Nanobody replacements at the surface of DsrE

A phenylalanine on a strand of DsrE, a bacterial sulfur reduction protein, offers a binder an aromatic ring to lie against. The site it belongs to also takes in helices and loops, mixing hydrophobic side chains with charged ones, and the binder considered here is a nanobody. All structures and effects on binding described below are computed, and none has been measured.

Target sequence: MLNDQKKLGLMVSVSPDKPGFAQALTQAEKALANGDKVYLYCIDDAVEGLSDSRLIKLKSNGLNLFGCAYSVRQRKLPLNDSAIFTGLSVLSDIMADTDRFESFN

Starting nanobody: ELQLVESGGGLVQAGGSLTVSCAASGDTTSIAVEGWSRQAPGKERELVAEIDSDGFTLYADTVKGRFTISRDNAKNTLYLQMNSLKPEDTAMYYCAAITYSDGSLRVHWGQGTQVTVSG

Here is the predicted structure of the unmutated complex.
């Protein structure tokens, strides 16, 4: 019973003002409410949304939030602890380890 | 289990330099990110520098150009070289590592090493 937890991986590549960003957050919220483990990886323009209040709320509800270190450096965004900043190897591990993986471009 | 032990802290004059080290032992193969944070008395802990498994580095604006993070993979040791030290750099410096394996994410902290900049 308690070992029946599903794992959802989400990748987002668009900025917070785009529909894809909101759609990914909706999927994350629904999965968290269902008791799933959720991993969300922001890459490209999506790293601009790592301090978005919607994402901060999902983190408080258990979302594991990641940001692409390269994308952050290219955009000269400040280092902070809003997310775990990694390279693409962690994204690859998320894809391999989750029961379902979806991307939002 | 991954364990982190900091060393190299001490008292140094303003304008001076100091290197702190973080020795990792145990299972280091799942480390995704390593880094340094610091906490000054009466302040919140702040991220100082990070290095990922590909060697890509990020720095806080307050230390950019003065501090350098590096890793010696043969010794499983993370370094923070601190130059042009200021009294404002006085803090407890903590090593951290984030591991990701089998869908499990864990944060590991060291005990900290004190750096005091006088003058």
């Amino acid at each position: 019973m308690l070992n029946d937890q599903k794992k959802l991986g989400l990748m987002v590549s668009v900025s917070p003002d785009k529909p894809g960003f909101a759609q990914a957050l909706t999927q994350a919220e629904k999965a968290l409410a269902n008791g799933d483990k959720v991993y969300l990886y922001c890459i490209d323009d999506a790293v601009e949304g790592l301090s978005d209040s919607r994402l901060i709320k999902l983190k408080s509800n258990g979302l594991n939030l990641f940001g692409c270190a390269y994308s952050v450096r290219q955009r000269k965004l400040p280092l902070n602890d809003s997310a775990i900043f990694t390279g693409l190897s962690v994204l690859s591990d998320i894809m391999a380890d989750t029961d379902r993986f979806e991307s939002f471009n | 289990e991954l364990q982190l032990v900091e060393s190299g802290g001490g008292l140094v004059q303003a304008g001076g330099s100091l290197t702190v080290s973080c020795a990792a032992s145990g299972d280091t193969t799942s480390i995704a990110v390593e880094g340094w944070s610091r906490q000054a008395p009466g302040k919140e802990r702040e991220l100082v520098a990070e290095i990922d498994s590909d060697g890509f580095t990020l720095y806080a604006d307050t230390v950019k150009g003065r501090f350098t993070i590096s890793r010696d993979n043969a010794k499983n040791t993370l370094y923070l070289q601190m130059n042009s030290l200021k009294p404002e750099d006085t803090a407890m410096y903590y090593c951290a590592a984030i591991t990701y394996s089998d869908g499990s994410l864990r944060v590991h902290w060291g005990q900290g090493t004190q750096v005091t900049v006088s003058g």

Numbering runs sequentially along each chain and follows no antibody scheme. At the start, the binder's CDR2 lies against target A69, Y70, R73, L79 and F85, while its CDR3 covers target Y39, F66, I84, D93 and I94. Binder V33 in CDR1 meets target T86, and framework L47 rests on the target loop from L79 to D81. Every replacement is in the binder, and each mutant is made from and compared with the best design so far.

The first mutant is Y100→W + S101→F, in CDR3. Y100 sits against target Y39, D93 and I94, while S101 has no lasting contact. Predicted affinity increases, and both replacements are kept. W100 retains the tyrosine's partners and also touches and hydrogen-bonds to target D97, whereas F101 stays off the target. The larger ring and its NH donor may explain the gain, but neither replacement is tested alone.

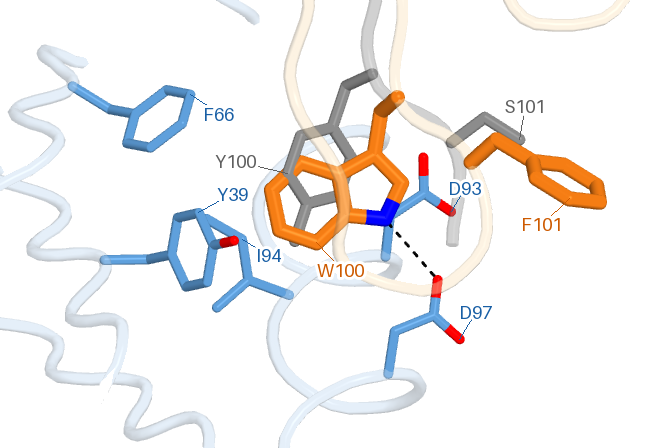
Y100→W + S101→F beside target Y39, F66, D93, I94 and D97, with old side chains in gray, new ones in orange and target residues in blue. These views use one predicted model apiece and draw its polar contacts as dashes; the text goes by what most predictions agree on, which may be fewer bonds.

V107→E changes a CDR3 valine that makes no persistent contact with DsrE. The replacement is computed to be strongly favorable and is carried forward. The glutamate finds no steady partner either, so the contacts do not explain the gain.

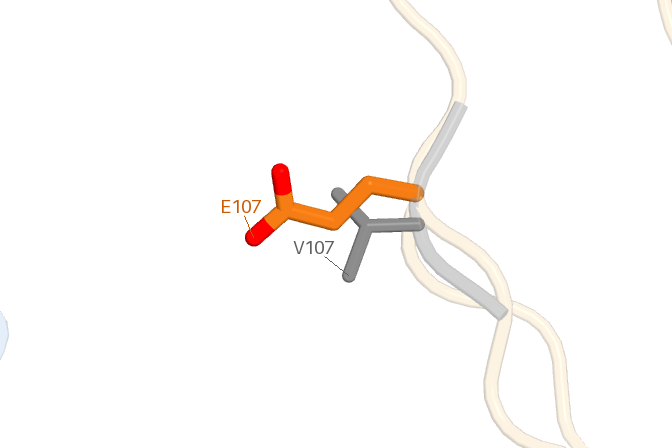
V107→E, with no target residue near enough to draw.

In D54→K + G103→N, the CDR2 aspartate being replaced hydrogen-bonds to target S89 and the backbone of L88, and the CDR3 glycine bonds through its backbone to target Y39. Predicted affinity decreases sharply. The mutant cannot be placed reliably on the target, so its contacts are unknown. Either the charge reversal or the loss of glycine's flexibility could be responsible.

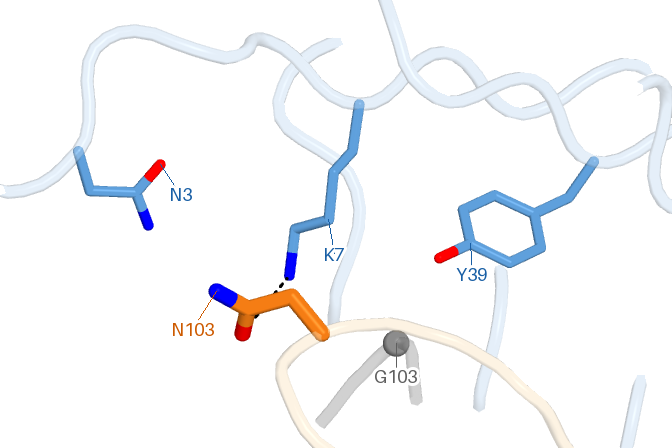
G103→N with target N3, K7 and Y39.

V33→I + D54→E adds a carbon to each of two side chains. V33 only grazes target I84, F85 and T86, and D54 has its bonds to target L88 and S89. The pair is computed to be highly unfavorable. I33 settles against target T86, but E54 touches S89 without either hydrogen bond. Binder E50 also loses target L79, and binder D52 loses target T86. Keeping the negative charge may be insufficient when the reach changes, although the isoleucine could share the blame.

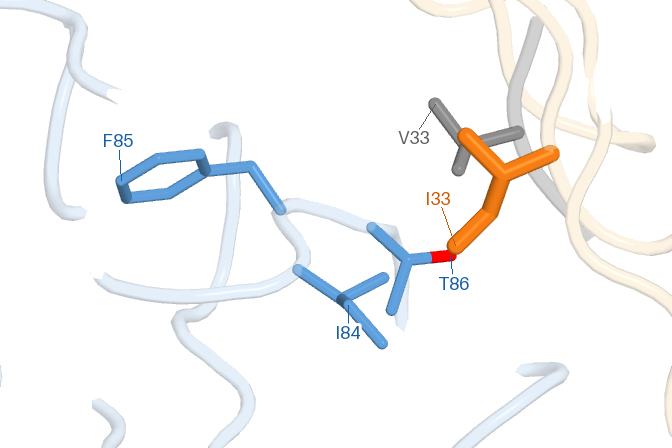
V33→I with target I84, F85 and T86.

D54→W + W100→V replaces the same aspartate along with the tryptophan, which in the best design so far contacts target Y39, F66, D93, I94 and D97. There is a large decrease in predicted affinity, and no dependable binding arrangement emerges. Putting bulk at a small polar position while removing a broad ring plausibly disturbs both loops.

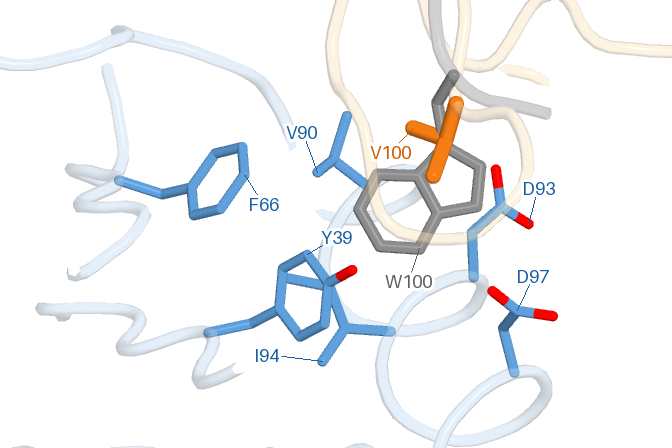
W100→V with target Y39, F66, V90, D93, I94 and D97.

L58→V shortens a CDR2 leucine nestled among target A69, V72, R73, L79 and F85. This single replacement is computed to be very unfavorable. Valine reaches only A69 and L79, while binder L47 loses target N80 and binder E50 loses target L79. Hydrophobicity alone seems insufficient, since valine branches nearer the backbone and fills less of this patch.

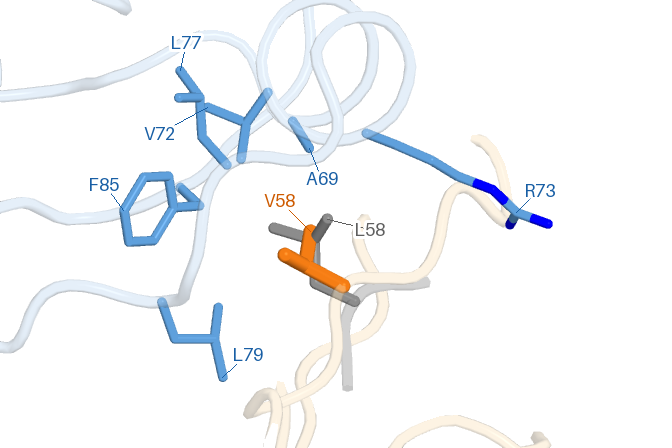
L58→V with target A69, V72, R73, L77, L79 and F85.

D54→N + G103→Y alters the aspartate bonded to target L88 and S89 and the glycine bonded to target Y39. Predicted affinity decreases greatly, and the modelled complex is too uncertain to read. Asparagine has aspartate's size but trades an acceptor oxygen for a donor group, and tyrosine may crowd CDR3. Their effects cannot be separated here.

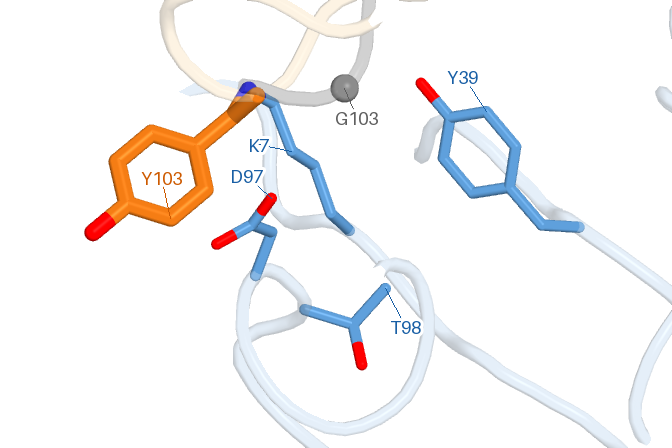
G103→Y with target K7, Y39, D97 and T98.

V33→A + I98→F shrinks the valine that skims target I84, F85 and T86 and enlarges the CDR3 isoleucine resting on I84. The combination is computed to be unfavorable. Both new residues keep the old partners, while binder E50 shifts from target L79 to F85, bonding to its backbone. The fit along this strand may be poorer, but the contacts give no clear cause.

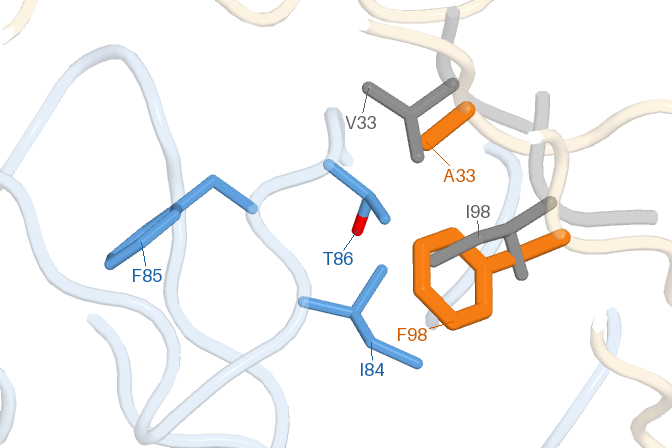
V33→A + I98→F with target I84, F85 and T86.

D54→F changes only the aspartate that bonds to target S89 and the L88 backbone. Predicted affinity decreases steeply. The ring lies against S89 but can make neither hydrogen bond, and binder D52 comes away from target T86. This isolates position 54 and suggests that nonpolar contact is a poor substitute for a short carboxylate there.

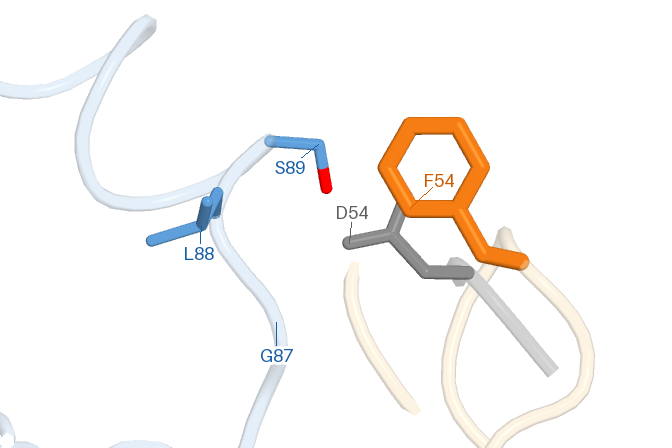
D54→F with target G87, L88 and S89.

F56→I + D102→R involves both CDR2 and CDR3. F56 leans on target Y70 and R73, while D102 bonds through its backbone to target K7 and sits near the like charge of target D97. Predicted affinity increases, and this becomes the best design so far. I56 adds target A69 to the old partners, and R102 only brushes K7 and D97. Elsewhere, binder D52 meets target A69, binder D61 meets target P78, and binder Y59 forms a backbone-to-backbone hydrogen bond with target L79. Closer seating of CDR2, relief of charge repulsion, or both could account for the gain.

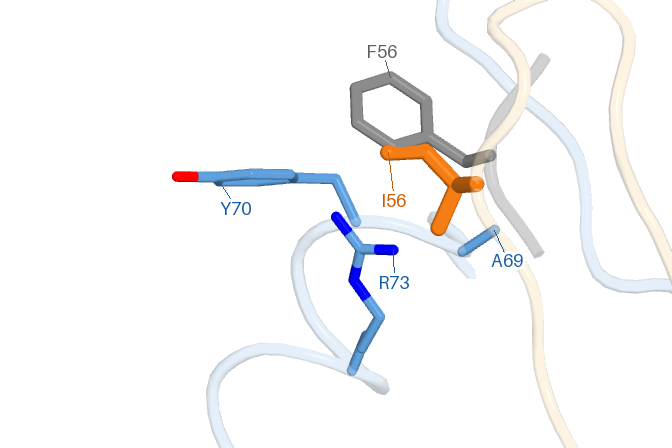
F56→I with target A69, Y70 and R73.

V33→I + I56→V acts on a valine that now rests on target T86 and on the isoleucine against target A69, Y70 and R73. Predicted affinity decreases. V56 keeps the same partners, but I33 makes only glancing contact with target I84 through T86, and binder D61 loses target P78. Small changes in size may be shifting how the binder sits.

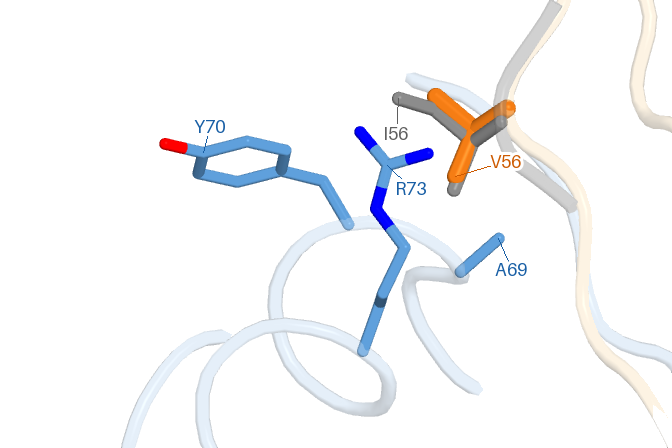
I56→V with target A69, Y70 and R73.

L58→V + G103→Y replaces the leucine among target A69, V72, R73, L79 and F85 and the glycine bonded to target Y39. The result is computed to be strongly unfavorable. V58 loses V72 and R73, and Y103 touches target K7 in place of the Y39 bond. Binder E50 and D54 gain hydrogen bonds, but binder L47 and E50 lose contacts along target L79 to D81. Given its effect alone, the valine could be enough to explain this.

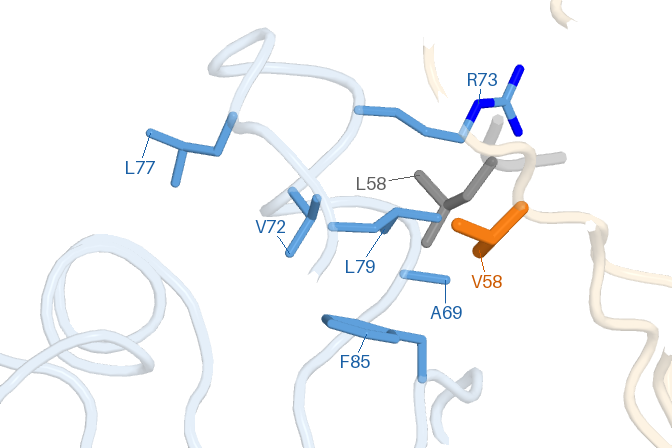
L58→V with target A69, V72, R73, L77, L79 and F85.

A32→R + W100→L pairs a CDR1 alanine that lightly touches target T86 and V90 with the tryptophan spanning target Y39, F66, D93, I94 and D97. The mutant's predicted affinity decreases. R32 lies on V90 and forms a salt bridge with D93, but L100 keeps only D93. The new ion pair apparently does not make up for the lost aromatic coverage.

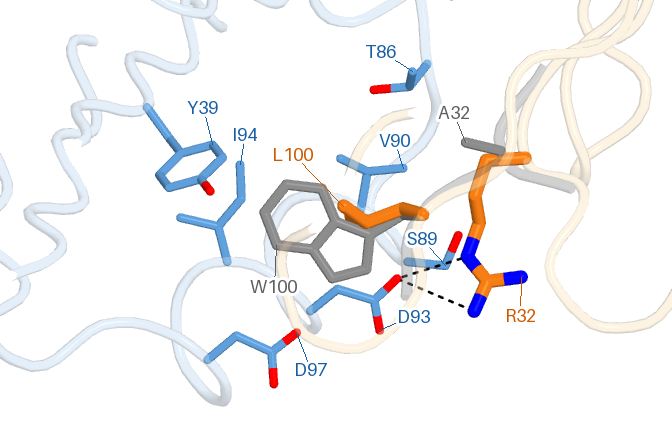
A32→R + W100→L with target Y39, T86, S89, V90, D93, I94 and D97.

A32→L enlarges that alanine near target T86 and V90 on its own. Predicted affinity is essentially unchanged, and the alanine stays. L32 makes firmer contact with V90 while binder D52 loses target A69, so a gain and a loss may cancel.

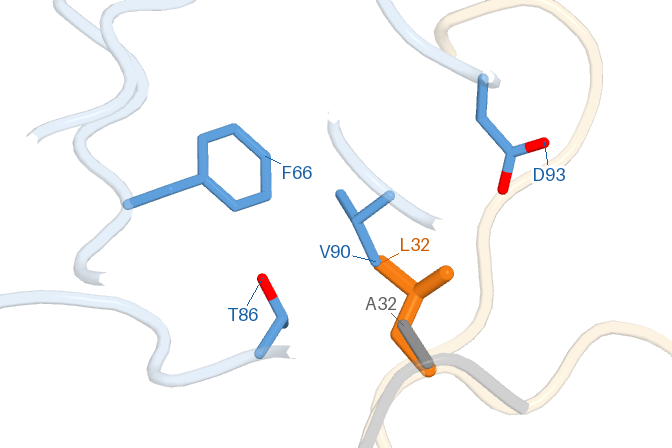
A32→L with target F66, T86, V90 and D93.

A32→H + D54→L changes the same alanine together with the aspartate, which now only grazes target G87 and L88. The pair is computed to be highly unfavorable. H32 touches target S89 and V90 and hydrogen-bonds to S89 and D93, but L54 has no stable contact, and binder D52 loses its hold on target A69, T86 and G87. D52 also lost T86 in the mutants carrying E54 and F54, so D54 may matter partly by keeping this neighbor in position.

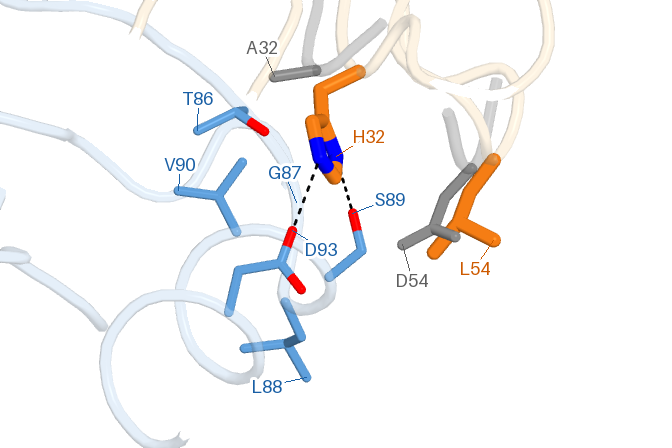
A32→H + D54→L with target T86, G87, L88, S89, V90 and D93.

D52→R + W100→Q replaces the CDR2 aspartate that contacts target A69 and T86 and bonds to the G87 backbone, along with the tryptophan bonded to target D97. Predicted affinity decreases by a wide margin. No trustworthy placement results, so the cause is uncertain. Arginine may be too long for the aspartate's place, and glutamine lacks a broad ring face.

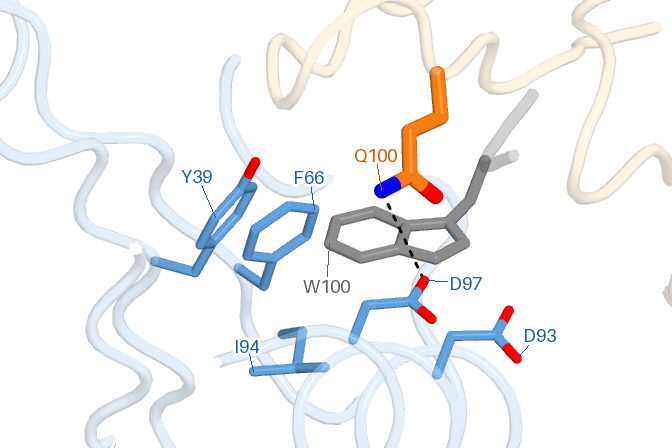
W100→Q with target Y39, F66, D93, I94 and D97.

W100→Y + L105→V restores the original ring where tryptophan covers target Y39, F66, D93, I94 and D97, and shortens a CDR3 leucine lying on target N64, F66 and I84. The pair is computed to be about neutral and is not kept. Y100 loses F66 but holds the other partners, this time including the D97 hydrogen bond, while V105 only skims the leucine's former partners. Either ring appears workable in this setting, a further reason not to credit tryptophan alone for the first mutant's gain.

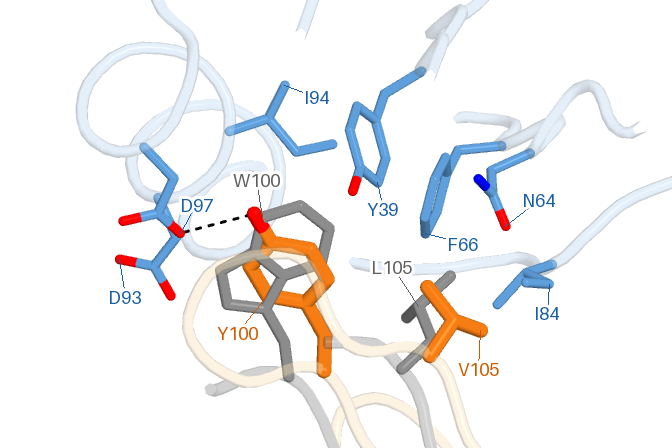
W100→Y + L105→V with target Y39, N64, F66, I84, D93, I94 and D97.

Y59→D + W100→P changes the CDR2 tyrosine whose backbone pairs with target L79 and the tryptophan that reaches from target Y39 to D97. A large decrease in predicted affinity follows. D59 preserves the backbone bond, but P100 scarcely reaches target D93, and binder D52 and S53 lose their hydrogen bonds to target G87 and S89. Losing the aromatic ring and constraining the CDR3 backbone is a likely cause, though D59 may contribute.

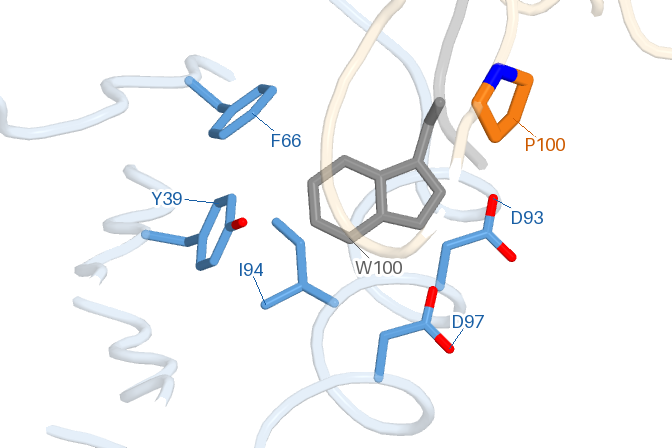
W100→P with target Y39, F66, D93, I94 and D97.

A32→W + W100→N puts a tryptophan in place of the alanine near target T86 and V90 and removes the one on target Y39, F66, D93, I94 and D97. This is computed to be very unfavorable. W32 takes over F66, D93 and I94, touches V90 and bonds to D93. However, N100 makes only faint contact with Y39 and D97, and binder L105 loses target I84. A ring supplied from CDR1 seems unable to stand in for one that also reaches Y39 and D97.

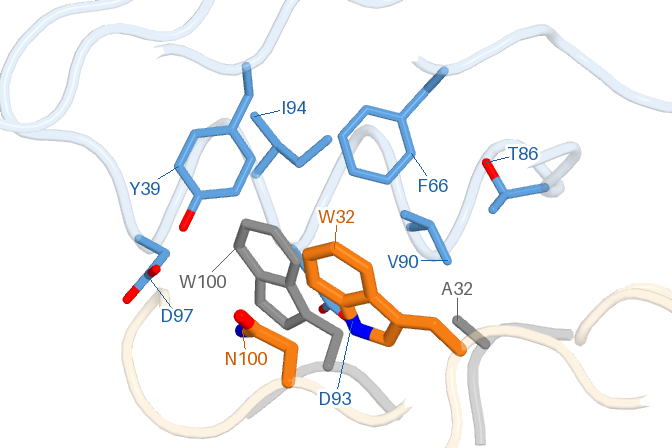
A32→W + W100→N with target Y39, F66, T86, V90, D93, I94 and D97.

The best design overall carries F56→I + Y100→W + S101→F + D102→R + V107→E. Its predicted affinity is far higher than that of the starting nanobody, and its interface is modelled with confidence.

Final nanobody: ELQLVESGGGLVQAGGSLTVSCAASGDTTSIAVEGWSRQAPGKERELVAEIDSDGITLYADTVKGRFTISRDNAKNTLYLQMNSLKPEDTAMYYCAAITWFRGSLREHWGQGTQVTVSG

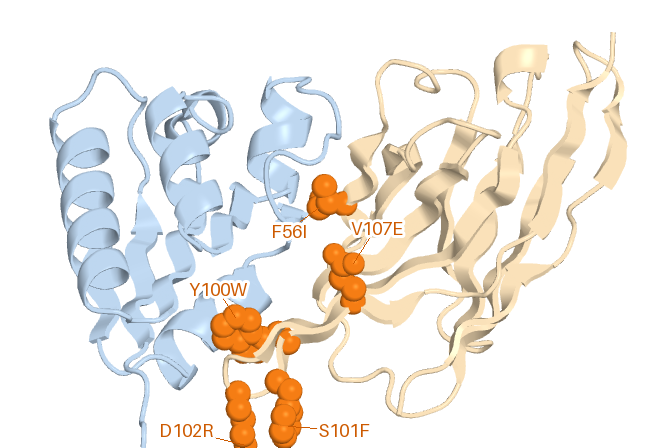
The whole final complex, with the target in pale blue, the binder in pale orange and side chains that differ from the start as orange spheres.

For this target, the predictions favor an aromatic side chain with a hydrogen-bond donor, tryptophan or tyrosine, at binder position 100, covering target Y39, D93, I94 and D97. They favor leucine at binder 58 to fill the patch around target A69, V72, L79 and F85, and a short aspartate at binder 54, with D52 beside it, along target T86 to S89. Isoleucine at binder 56 and arginine at 102 are supported as a pair, and glutamate at 107 is strongly favored without any steady contact. Binder V33, I98 and G103 are reasonable to retain, though none is tested alone.

The predictions argue against shortening binder L58, replacing D54 or giving up the aromatic ring at 100. Extra contacts from binder position 32 bring no predicted gain with leucine alone, and those made by arginine, histidine or tryptophan do not rescue mutants that give up D54 or W100.